Interviewer: Which surface of the target does this binder cover?

Designer: A patch of two helices, neighbouring loops and a short piece of strand on a polymerase nucleotidyl transferase domain-containing protein from Archaeoglobales. The 65-residue minibinder lays two of its own helices across it.

Interviewer: The target sequence is: MSFDVFIETAREERKYFENYRHYAKIIKKLAKKMLEDAEVYVFGSVVEGRHTPANDIDILIVSKHVPKRNEDRAKIVGQILKDIDVFAPFEIHLATPELFEIYRKFAKKMEKV

The starting binder is: MTFEQRKILTKMIILKRIEKENGSPLAVYELRQYAALAKAAKSEEEVDRHVADFEALLEKLEAEQ

Predicted complex (target, then binder):
């Protein structure tokens, strides 16, 4: 693996980090197709102003209808990633309203989409 | 190249290979977990192990098509 591959990879991800709010709105639209009541938040290093190429963009999707089975949750996340770009550096989390309250308690900063 | 840079590039290479797979949503999600594991690895041996596990799962899924 060479330095050139590292630079090219960082360049390909740059658009997502620079435009994360735009992509978060797209994620919200996609999530609502599968979870009609979905609300979406961005949190983590990107909203705290300290992100690096090593970071991911943390997305929280909140819905009363998040499936209980891990496989069914994985299908929702996987479909959203396929619809955007599997390469995109989004870390997508699903949460019920109850779990969302825990995220709010421990997250330093959240931006509602 | 530093160990941290290696982990980042390993993650990106895994993601590029998943992009080519054109698999189901579940397969995409499962394979993507190895990119996260490689990024979180604490040694070169762990990165190699996660890459090997990724390649094994990818081969299994391709055989099931």
């Amino acid at each position: 693996m060479s330095f050139d591959v590292f630079i090219e990879t960082a360049r390909e991800e740059r658009k997502y980090f620079e435009n994360y709010r735009h992509y978060a709105k797209i994620i919200k639209k996609l999530a609502k197709k599968m979870l009609e009541d979905a609300e979406v938040y961005v949190f983590g290093s990107v909203v705290e102003g300290r992100h690096t190429p090593a970071n991911d963009i943390d997305i929280l999707i909140v819905s009363k209808h998040v499936p209980k089975r891990n496989e069914d949750r994985a299908k929702i996340v996987g479909q959203i990633l396929k619809d955007i770009d599997v390469f995109a550096p989004f870390e997508i989390h699903l949460a019920t309203p109850e779990l969302f309250e825990i995220y709010r308690k421990f997250a330093k900063k959240m931006e509602k989409v | 190249m530093t160990f941290e840079q290696r982990k980042i590039l390993t993650k990106m290479i895994i993601l590029k290979r998943i992009e080519k797979e054109n698999g189901s949503p579940l397969a995409v999600y499962e394979l993507r977990q190895y990119a996260a594991l490689a990024k979180a690895a604490k040694s070169e041996e762990e990165v190699d192990r996660h890459v090997a596990d990724f390649e094994a799962l990818l081969e299994k899924l391709e055989a099931e098509q």

What kind of evidence ranks the variants?

Designer: Every structure and binding outcome here is a computational prediction, not a measurement. Each trial mutates the current lead and is compared with it.

Interviewer: What does A36→K do in the binder's second helix?

Designer: Predicted affinity increases. Alanine has no stable contact, whereas lysine reaches target E91, lying against it and forming a salt bridge. That pairing probably outweighs a lost contact between binder L9 and target V5. The mutation is kept.

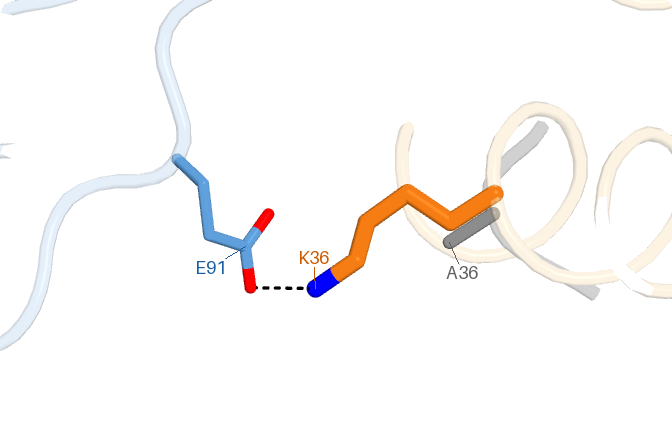
A36→K beside target E91, with the old side chain gray, the new one orange and target residues blue. These views use one predicted model apiece and draw its polar contacts as dashes; the description keeps to bonds found in a majority of the models.

Interviewer: And L15→D, in the first helix?

Designer: Computed binding goes down sharply, so leucine stays. It rests against target F87, and a short, charged side chain presumably suits that ring poorly. The variant cannot be placed reliably on the target, so its contacts are unknown.

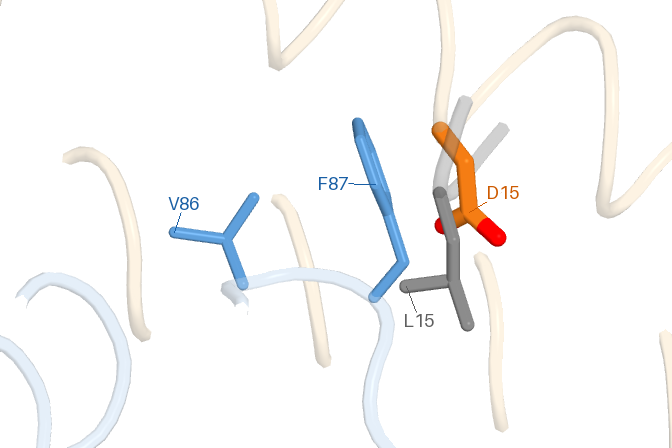
L15→D with target V86 and F87.

Interviewer: What about Y29→F in the second helix?

Designer: Predicted affinity is essentially unchanged, and tyrosine remains. Either ring covers target A74 and V77, suggesting that the hydroxyl adds little on this nonpolar patch.

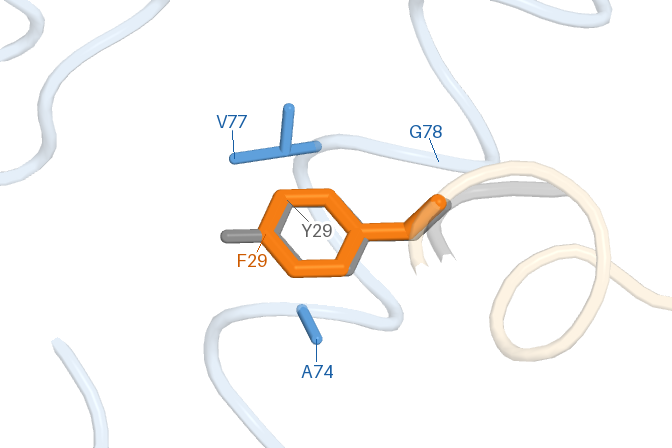
Y29→F with target A74, V77 and G78.

Interviewer: How does I18→S fare in the first helix?

Designer: It is predicted to diminish binding greatly and is dropped. Isoleucine meets target V86, a hydrophobic contact that small, polar serine probably cannot replace, though no dependable model of the complex emerges to confirm this.

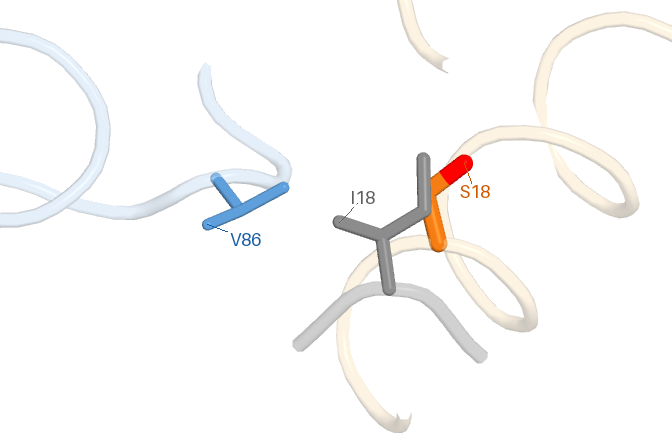
I18→S with target V86.

Interviewer: And P25→E, where the second helix begins?

Designer: Predicted affinity decreases steeply, so proline stays. It nestles against target K75, G78, Q79 and K82. Despite the nearby lysines, glutamate may be too long or too costly to bury there, but its bound arrangement is uncertain.

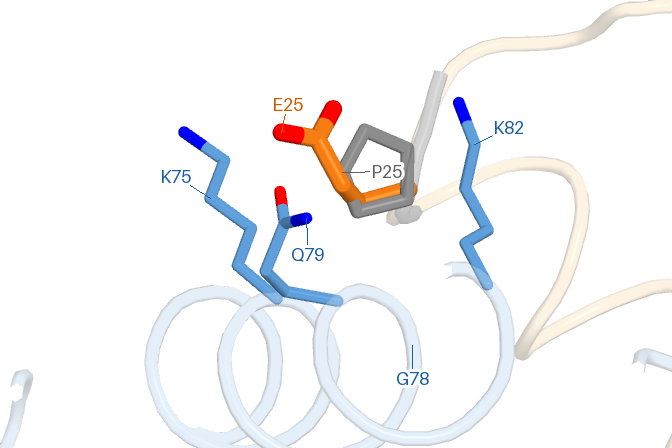
P25→E with target K75, G78, Q79 and K82.

Interviewer: What happens with L15→R?

Designer: Computed binding goes up substantially, making this the current lead. Arginine keeps leucine's contact with target F87, adds P89, forms a salt bridge with E13 and hydrogen-bonds to the backbone of F87 and A88. Its long stem and charged tip seem to satisfy both the greasy and polar parts of this site. Elsewhere, binder K11 gains a hydrogen bond to target A54's backbone and binder E19 touches target V86, while binder K39 loses its salt bridge with target D56.

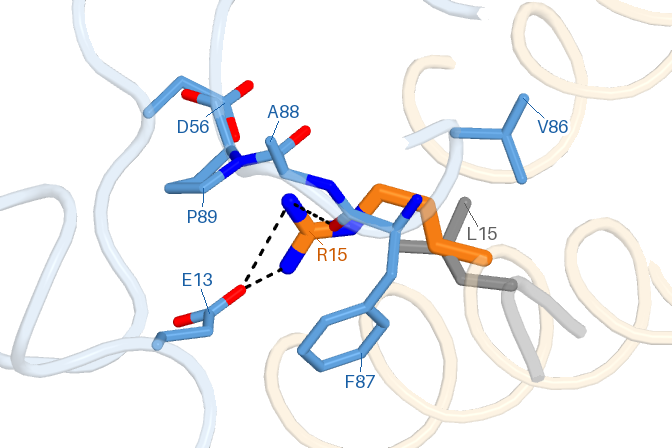
L15→R with target E13, F87, A88 and P89.

Interviewer: And E19→A, a turn further along?

Designer: This is predicted to boost binding, and it carries forward. Glutamate touches target V86 but sits near the like-charged D85. Alanine fits against target V86 and F87, and likely helps by removing that repulsion. Binder I8 and K11 also gain contacts with target P53.

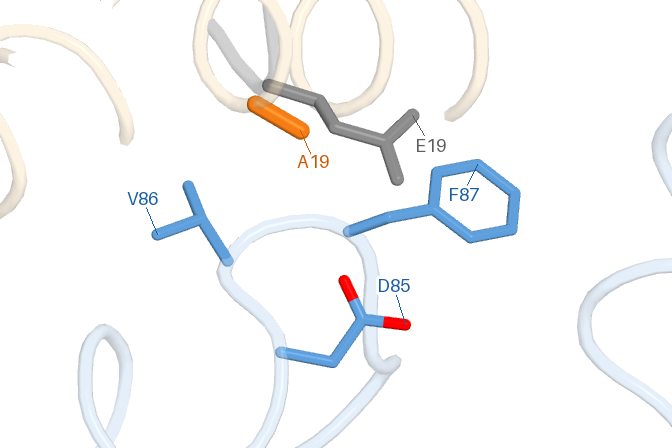
E19→A with target D85, V86 and F87.

Interviewer: What does I8→V do in the first helix?

Designer: Computed binding holds steady, and isoleucine is retained. Both branched side chains reach target F6, P53 and A54, so the extra carbon appears dispensable.

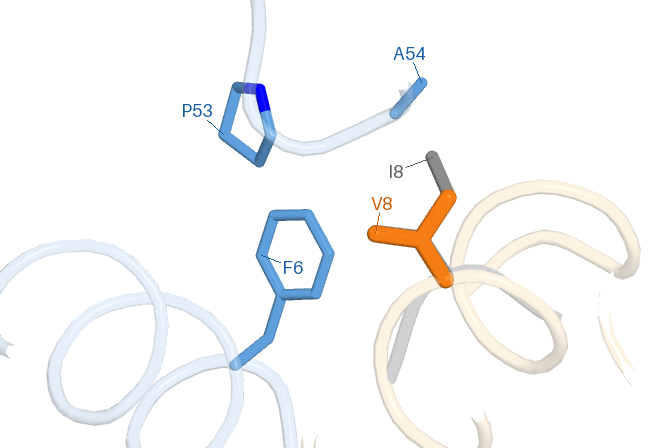
I8→V with target F6, P53 and A54.

Interviewer: And K39→I in the second?

Designer: Predicted affinity hardly moves, so lysine stays. With its salt bridge already gone in the current lead, it simply leans on target A54, as isoleucine does.

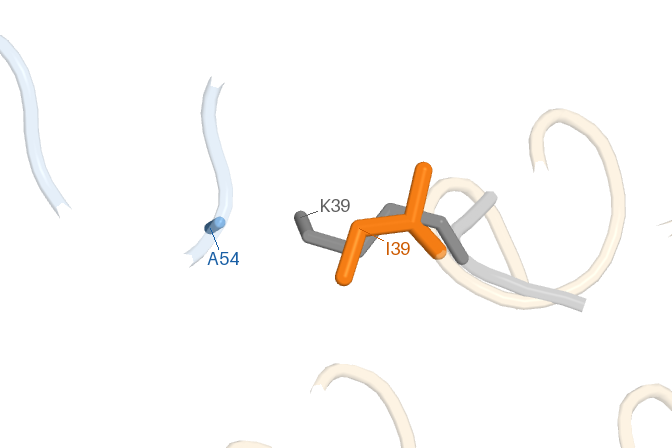
K39→I with target A54.

Interviewer: How does the R15→M trial turn out?

Designer: Predicted affinity decreases markedly, and arginine keeps its place. Methionine still touches target F87 but gives up P89, the E13 salt bridge and the backbone hydrogen bonds. Binder I8, K11 and M12 lose contacts too. Together with leucine, this suggests that hydrophobic contact alone cannot match arginine's polar network.

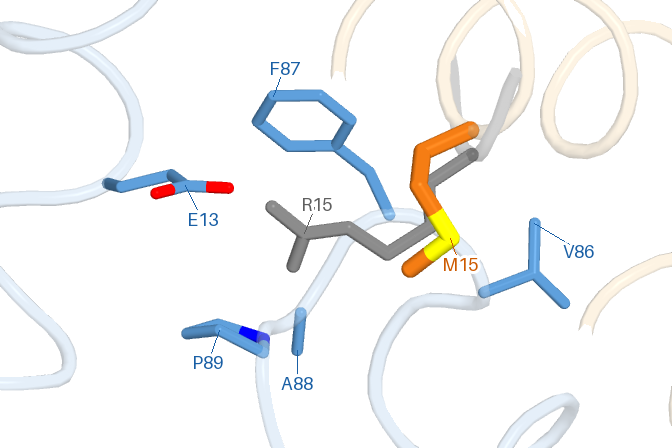
R15→M with target E13, F87, A88 and P89.

Interviewer: What about I13→L/G23→L, in the first helix and the following loop?

Designer: Computed binding goes up, and both join the current lead. Binder position 13 grazes target T9 before, and target M1 and T9 after. Position 23 keeps its backbone hydrogen bond to target K82, and binder N22 gains a hydrogen bond to that lysine. The new bond may help, but neither mutation can be credited alone.

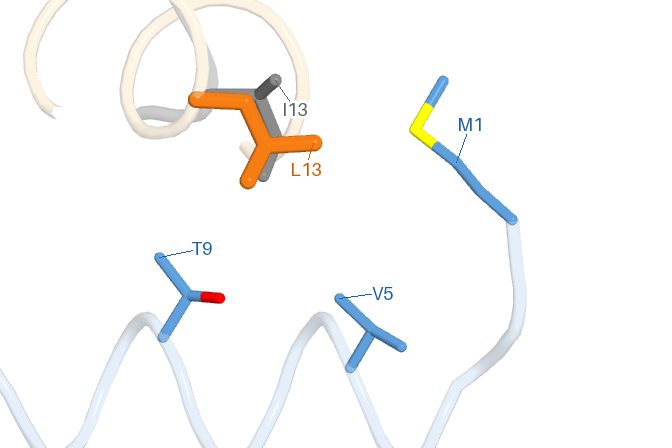
I13→L with target M1, V5 and T9.

Interviewer: And S24→E in that loop?

Designer: No real change in binding is predicted, so serine remains. Both residues only brush target K82, and glutamate forms no salt bridge with it.

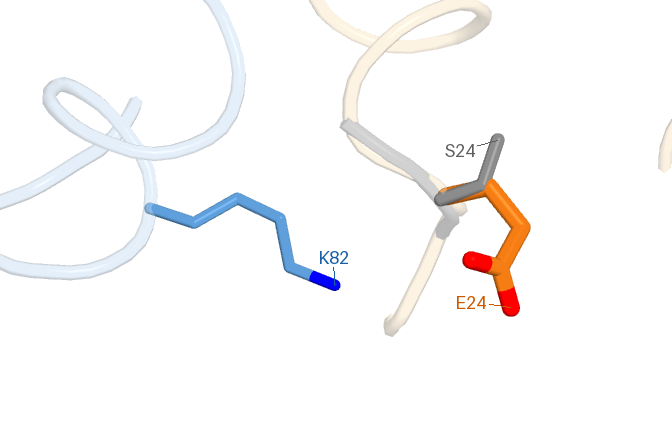
S24→E with target K82.

Interviewer: What follows from A19→I?

Designer: It is predicted to diminish binding, and alanine stays. Isoleucine keeps target F87 but loses V86, while binder M1 and Q5 lose contacts near the target's N-terminus. The bulkier side chain may shift the whole helix.

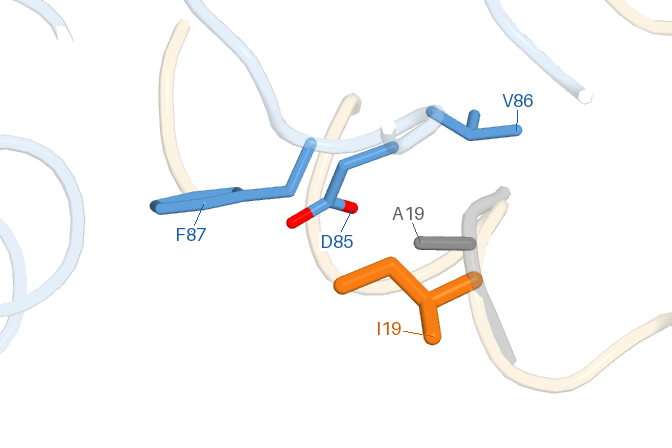
A19→I with target D85, V86 and F87.

Interviewer: How about P25→S?

Designer: Predicted affinity stays level, and proline is retained. Serine keeps target K75, G78 and Q79 and hydrogen-bonds to K75's backbone, perhaps offsetting the contacts with target K82 that this position and binder N22 lose. The glutamate result therefore seems not to reflect a need for proline.

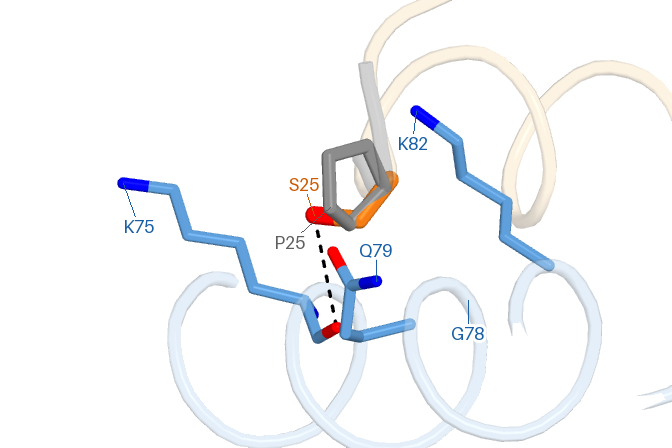
P25→S with target K75, G78, Q79 and K82.

Interviewer: And S24→T?

Designer: Computed binding is much the same, leaving serine in place. Threonine likewise skims target K82, and the loss of binder N22's hydrogen bond has no evident cost, which casts doubt on that bond's importance.

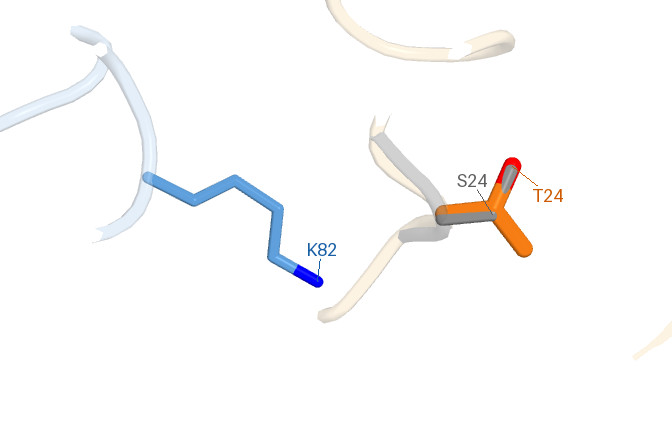
S24→T with target K82.

Interviewer: What does Y29→V do?

Designer: It leaves predicted affinity about where it is, and tyrosine stays. Valine still meets target A74 and V77, although binder L26 loses target K75. An aromatic ring appears unnecessary here.

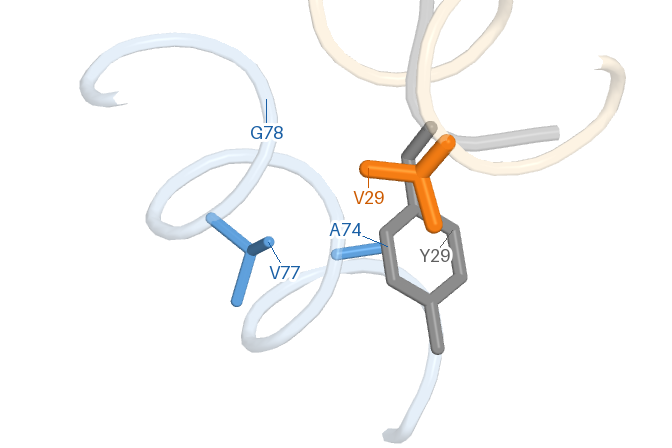
Y29→V with target A74, V77 and G78.

Interviewer: And M12→R in the first helix?

Designer: Computed binding shows no clear shift, so methionine remains. It lies along target F6, T9, A10 and E13. Arginine covers similar ground, adding hydrogen bonds to T9 and the F6 backbone and a salt bridge with E13, while binder R15 pairs with target D56. The cost of burying charge, plus contacts lost by binder M1, Q5 and A19, may cancel those gains.

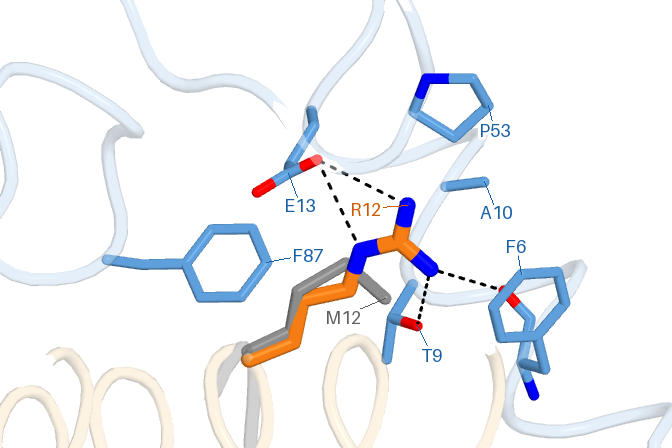
M12→R with target F6, T9, A10 and E13.

Interviewer: What about R6→F, earlier in that helix?

Designer: Predicted affinity is effectively the same, and arginine stays. Either side chain makes only glancing contact with target M1, so the position is probably too peripheral to matter much.

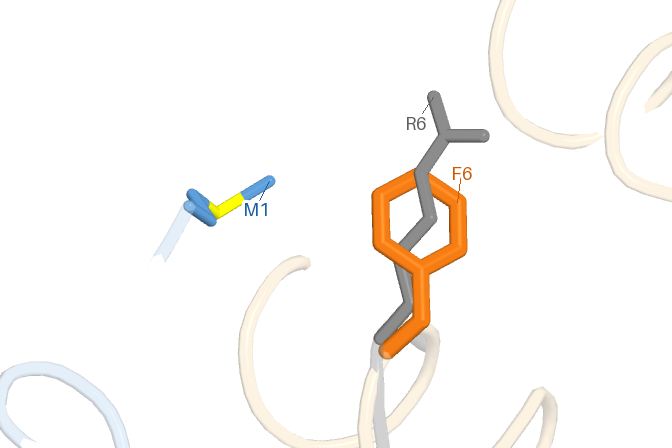
R6→F with target M1.

Interviewer: Which design ranks best overall?

Designer: The one carrying I13→L/L15→R/E19→A/G23→L/A36→K. Its interface is modelled with confidence, and its predicted binding is far stronger than the starting binder's. Its sequence is: MTFEQRKILTKMLIRKRIAKENLSPLAVYELRQYAKLAKAAKSEEEVDRHVADFEALLEKLEAEQ

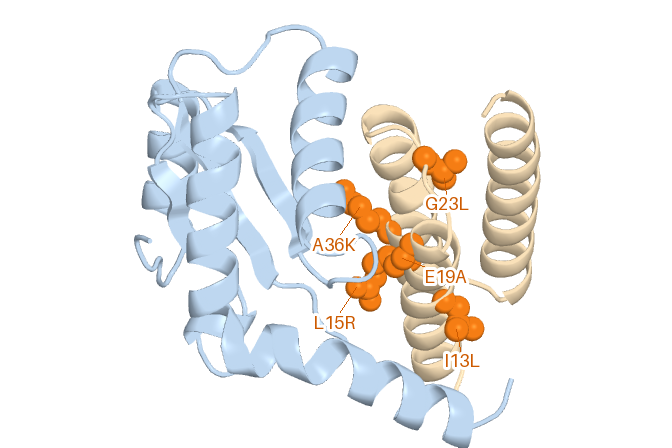
The final complex, with the target pale blue, the binder pale orange and side chains that differ from the start as orange spheres.

Interviewer: So what does this target want from a binder?

Designer: The predictions favor a close grip on the target loop around V86 and F87. On the binder, that means arginine at 15 to engage the loop's backbone and target E13, a hydrophobic residue like isoleucine at 18, and a small, neutral one at 19. Lysine at 36 adds a salt bridge with target E91. Binder R32 also hydrogen-bonds to the loop's backbone, though no trial tests it.

Binder position 25 suits compact proline or serine, 8 and 29 accept smaller nonpolar residues, and 6, 12, 24 and 39 tolerate the substitutions tried. The predictions argue against acidic residues at 15, 19 or 25, a purely hydrophobic side chain at 15, serine at 18 and extra bulk at 19.